# Tuning a minibinder against a potassium uptake protein

The surface covered by this binder belongs to a potassium uptake protein from Actinomycetes. It combines helical stretches rich in leucine and valine with neighboring loops, exposed tryptophans and a scattering of charges.

Target sequence, possibly one domain of the protein: MRVVVAGAGNVGRSVARELLDNGHKVLLIEQLYRRYEPHTVPGADWLLADACELSAMEGAGIETADVLIAATGDDKSNLVVGLLAKSEFGVPRVVARINDIRNQWLFGQDWGIDVAVSTPGSLVAGIEGAIDVGHLVRLMTLRGAASS

Starting design, a helical minibinder of 93 residues: GLKERIKRVAKKFKGTEGMDLDELADRIMEEAEKVFEEFGLEEDEGFHALVALLMEIKEVNPKMKRRKFLRLAYKVWKRFKRFMKAKREAAAQ

Every structure and outcome here comes from computation, and none has been measured at the bench.

The binder meets the target with its third and fourth helices. Binder V51, L54, M55, F69, L70 and A73 gather around target W111, while binder F47, Y74 and W77 cover the patch around target L79 and V80. Salt bridges join binder D44 to target K76, binder R71 to target E88, and binder K78 and K81 to target E53.

Each candidate adds mutations to the baseline, the best design so far, and is compared with it. All mutations are in the binder.

## Candidate 1: K58A

K58A is predicted to weaken binding. The lysine, on helix 3, only grazes target D110, and alanine makes no lasting contact. Even a loosely placed positive charge may be useful beside that aspartate. The starting design remains the baseline.

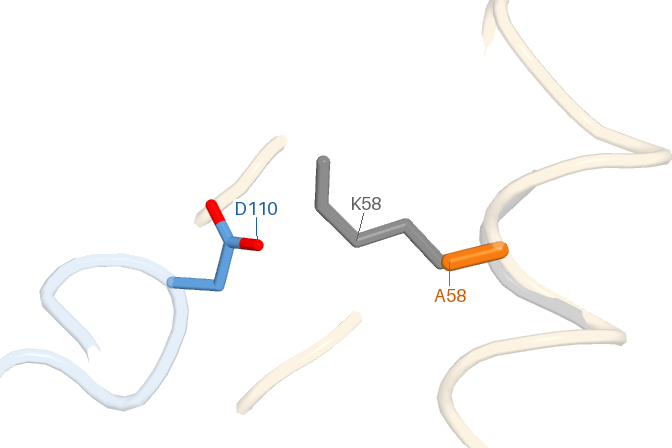
Binder K58A beside target D110, with the old side chain in gray, the new one in orange and target residues in blue. Throughout, dashed lines are the polar contacts of just the one model drawn; only those that persist from model to model count as bonds in the text.

## Candidate 2: G1S and H48K

With G1S and H48K, predicted affinity rises. Position 1 has no stable target contact as either residue. On helix 3, H48 hydrogen-bonds to target N103 and rests against W105 and L106, whereas K48 keeps only the contact with W105.

A lysine's long chain can lie favorably along an aromatic ring, but the shorter set of contacts does not explain the gain, and neither mutation is tested alone. Both enter the baseline.

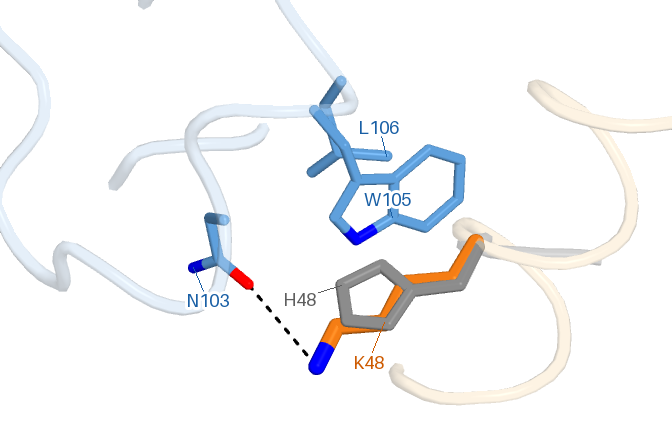
Binder H48K with target N103, W105 and L106.

## Candidate 3: K48L and A73D

Together, K48L and A73D are expected to reduce affinity sharply, and the model cannot place the binder with confidence. In the baseline, K48 lies against target W105, and A73, on helix 4, touches target W111. Aspartate at 73 would push a charge into a hydrophobic cluster, a plausible cause, though the leucine may share the blame. Neither is kept.

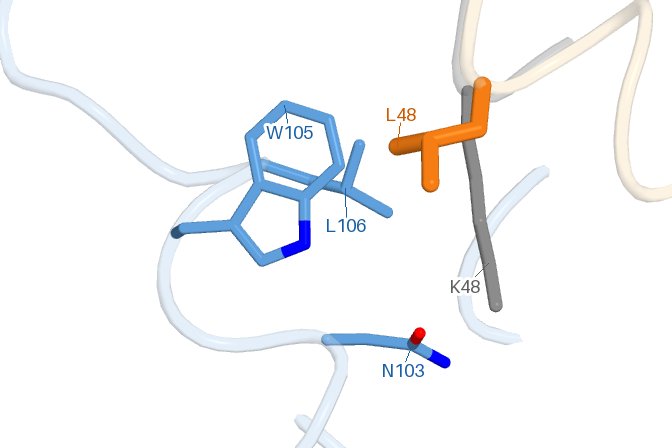
Binder K48L, overlaid on the baseline pose, with target N103, W105 and L106.

## Candidate 4: R66K, W77L and K81L

The combination of R66K, W77L and K81L is far less likely to bind, by the model, and yields no reliable pose. All three sit on helix 4. In the baseline, R66 brushes the target loop around Q109, W77 covers target C52 and V80, and K81 forms salt bridges with target D50 and E53.

Leucine cannot supply those bridges, and it offers less surface than tryptophan. The individual costs cannot be separated, and the baseline stands.

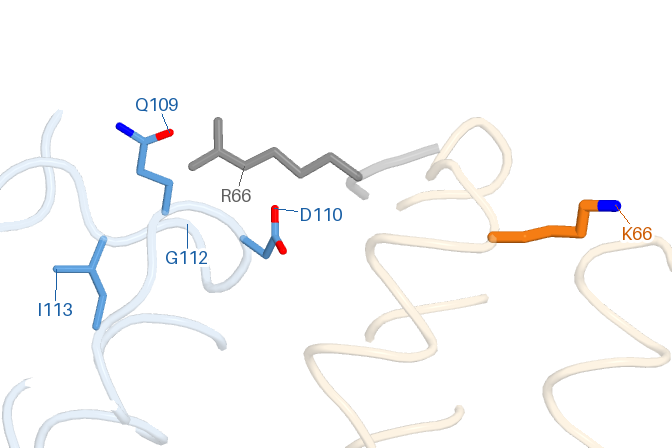
Binder R66K, superimposed on the baseline pose, near target Q109, D110, G112 and I113.

## Candidate 5: L54F and A73G

Predicted affinity falls with L54F and A73G. On helix 3, phenylalanine meets target W111 just as leucine does, gaining no new partner. Glycine at 73 gives up alanine's contact with W111 and only skims target L83. The missing methyl group and glycine's tendency to loosen helices could both matter, as could crowding by the larger ring. The pair is dropped.

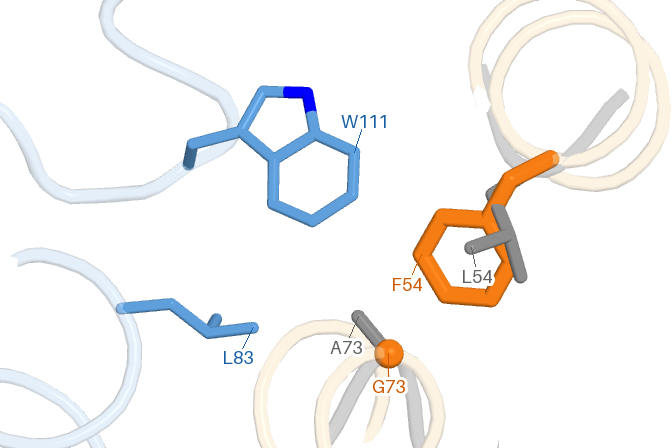
Binder L54F and A73G with target L83 and W111.

## Candidate 6: F47L and A52V

F47L with A52V is predicted to weaken binding greatly, leaving the binder's position uncertain. Both are on helix 3, where F47 lies against target K76 and L79 and A52 has no persistent target contact. Leucine may fill the ring's space poorly, or the branched valine may disturb the binder's own packing. The baseline is unchanged.

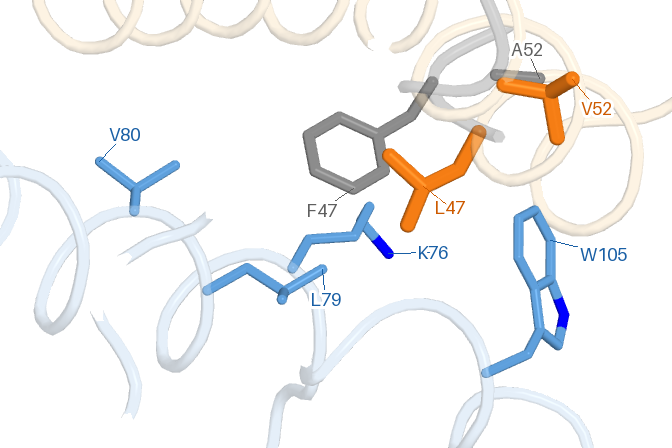
Binder F47L and A52V with target K76, L79, V80 and W105.

## Candidate 7: A52G and L70I

For A52G and L70I, predicted affinity is much lower, and no dependable complex emerges. In the baseline, L70 on helix 4 nestles against target K86, S87 and W111. Isoleucine is equally hydrophobic but branches closer to the backbone, which may spoil that fit. Glycine at 52 could also destabilize helix 3 without touching the target. Neither goes forward.

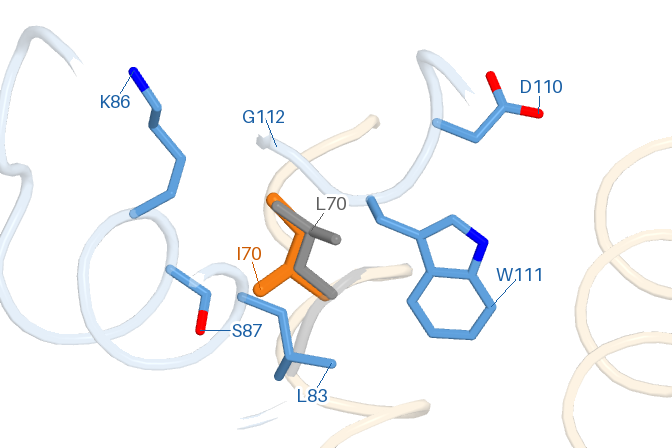
Binder L70I, placed on the baseline pose, among target L83, K86, S87, D110, W111 and G112.

## Candidate 8: F36A and K58R

F36A and K58R are expected to reduce affinity. Position 36, on helix 2, stays clear of the target, so any effect there is probably through the binder's fold. In the current baseline, K58 forms a salt bridge with target D110, which arginine hardly reaches. Conserving a charge does not necessarily conserve its geometry. With the cause unresolved between them, both are set aside.

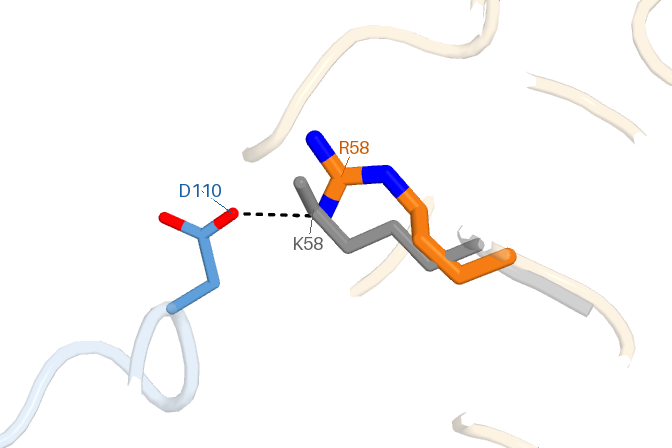
Binder K58R next to target D110.

## Candidate 9: F47L and Y74M

Pairing F47L with Y74M lowers predicted affinity steeply. In the baseline, Y74 on helix 4 hydrogen-bonds to the backbone of target C52 and L54 while packing against target L54, V80, L83 and L84. Methionine has neither the hydroxyl nor the flat ring for this job.

The binder adopts a different pose, with M74 at target D110 and W111, and L47 at target V80 and L84 instead of K76 and L79. This suggests that one or both aromatics help set its orientation. The candidate is discarded.

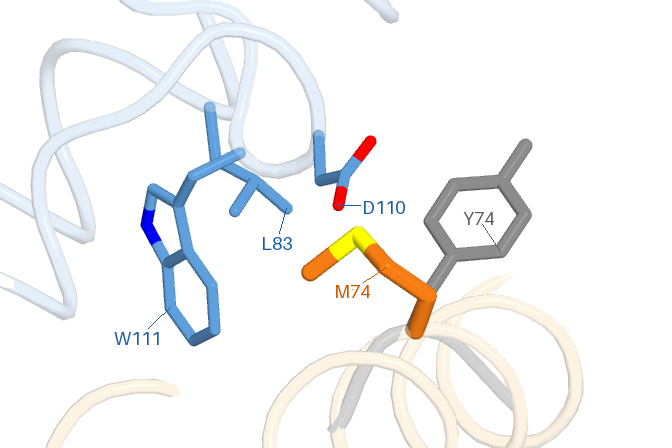
Binder Y74M with target L83, D110 and W111, with the baseline binder overlaid on the new pose.

## Candidate 10: W77I

W77I makes the design less likely to bind, by the model. Isoleucine retains the contact with target V80 but loses C52. Nearby, binder Y74 loses its packing and hydrogen bond with target L54, and binder L70 leaves target S87. New contacts, from binder E43 to target K76 and binder F47 to target L106, apparently do not compensate. W77 stays in the baseline.

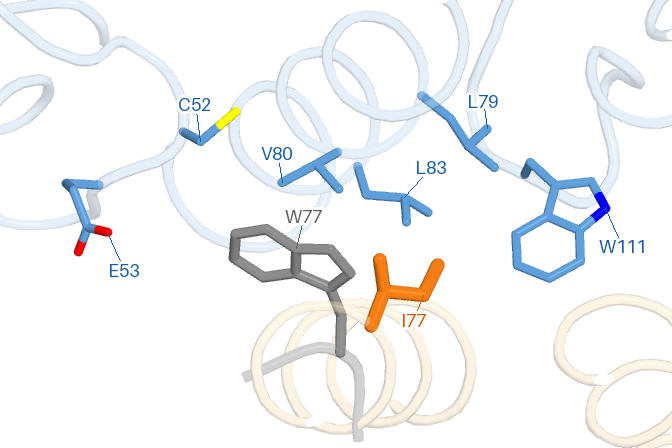
Binder W77I with target C52, E53, L79, V80, L83 and W111.

## Candidate 11: F47M, R67Y and Y74H

Combining F47M, R67Y and Y74H is expected to reduce affinity drastically, with no trustworthy pose. The mutations replace the ring against target K76 and L79, the helix 4 arginine that hydrogen-bonds to the backbone of target S87, and the deeply engaged tyrosine. Histidine is shorter and more polar than tyrosine, so it may fail to span the same site, but no single mutation is isolated. None is retained.

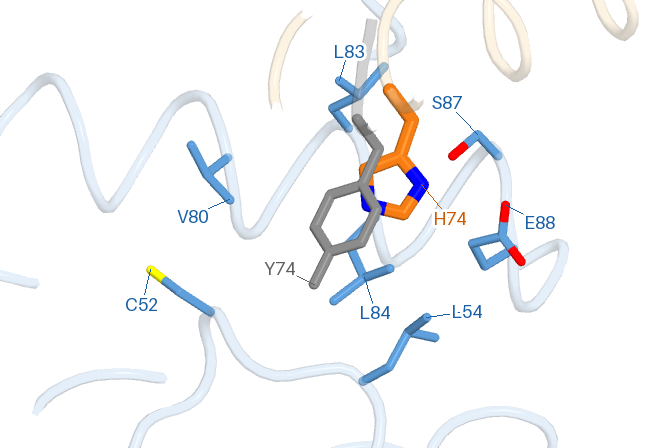
Binder Y74H with target C52, L54, V80, L83, L84, S87 and E88.

## Candidate 12: D44W, F47Q and V51I

Predicted affinity drops far below the baseline with D44W, F47Q and V51I, and the docking becomes uncertain. Along helix 3, tryptophan cannot replace D44's salt bridge to target K76, and glutamine puts a polar group where F47 meets target L79. Isoleucine adds bulk where V51 fits among target W105, L106 and W111. Any of these could contribute, and the baseline holds.

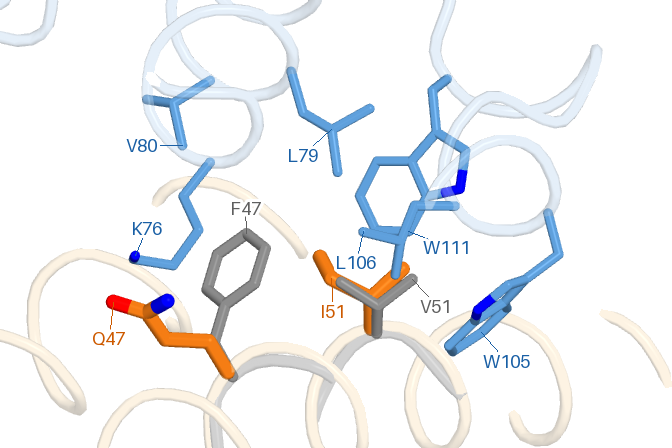
Binder V51I and F47Q, overlaid on the baseline pose, with target K76, L79, V80, W105, L106 and W111.

## Candidate 13: K58P

K58P on its own is predicted to weaken binding severely. The salt bridge to target D110 disappears, and the effects spread: binder L54 loses target W111, and binder R71 loses its bridge to target E88. Binder E43 gains contact with target K76, but binder D44 approaches the like-charged target D74. Proline probably distorts helix 3 as well as removing the charge, so lysine stays.

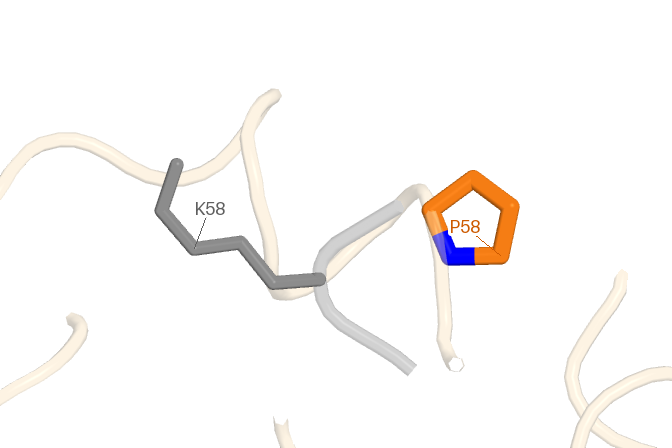
Binder K58P, with the baseline binder overlaid on the new pose and no target residue near enough to draw.

## Candidate 14: L2R, W77L and K78S

L2R, W77L and K78S together are expected to enhance affinity. Position 2, on helix 1, makes no lasting target contact before or after. L77 only brushes target L79, V80 and L83, while S78 grazes V80 and gives up the salt bridge to target E53. Binder K81 also loses its bridges to target D50 and E53, and binder L70 leaves target S87.

In exchange, binder E43 meets target K76, binder R71 meets target S87, and binder A73 meets target L83. Smaller side chains may let helix 4 settle differently. Yet W77I alone and the earlier combination containing W77L both lower predicted affinity, so shrinking position 77 is no general recipe. All three mutations join the baseline, with the credit unassigned.

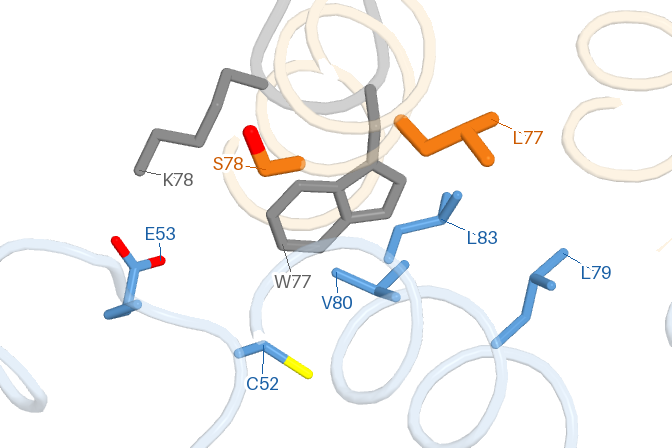
Binder W77L and K78S with target C52, E53, L79, V80 and L83.

## Candidate 15: F69L

F69L is predicted to strengthen binding. Both residues pack against target W111 from helix 4, so the contacts do not explain the gain. The smaller leucine may simply fit better among the side chains surrounding that tryptophan. This mutation, tested alone, is kept.

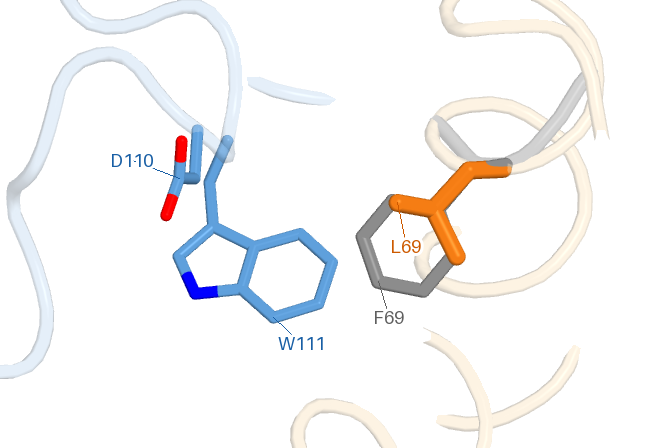
Binder F69L beside target D110 and W111.

## The resulting design

The best design overall is candidate 15, carrying G1S, L2R, H48K, F69L, W77L and K78S. Its predicted affinity is far higher than that of the starting design, and its interface is modelled with confidence.

Final sequence: SRKERIKRVAKKFKGTEGMDLDELADRIMEEAEKVFEEFGLEEDEGFKALVALLMEIKEVNPKMKRRKLLRLAYKVLSRFKRFMKAKREAAAQ

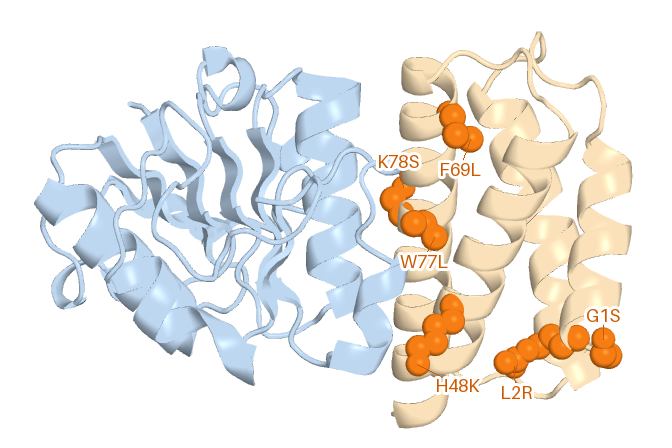
The final complex, with the target in pale blue, the binder in pale orange and side chains that differ from the start as orange spheres.

## What this target wants

The predictions favor a close-fitting hydrophobic cradle for target W111, built from binder V51, L54, M55, L69, L70 and A73, with K48 lying along target W105. They also favor aromatics at binder 47 and 74: phenylalanine against target K76, L79 and V80, and tyrosine combining hydrophobic packing with hydrogen bonds to the target backbone. Every candidate replacing either fares far worse, though always with other mutations present.

Around this core, the final model pairs binder D44 with target K76, binder R71 with target E88, and binder R82 with target E53. Binder R66 and R67 hydrogen-bond to the backbone of target Q109 and S87. Lysine is favored at binder 58, near target D110, while positions 77 and 78 can accept smaller residues in a suitable combination.

The predictions argue against proline in helix 3 and, less directly, against glycine within the binding helices or charge and extra bulk in the cradle. Even conservative swaps there deserve checking, since shape appears to matter as much as hydrophobicity.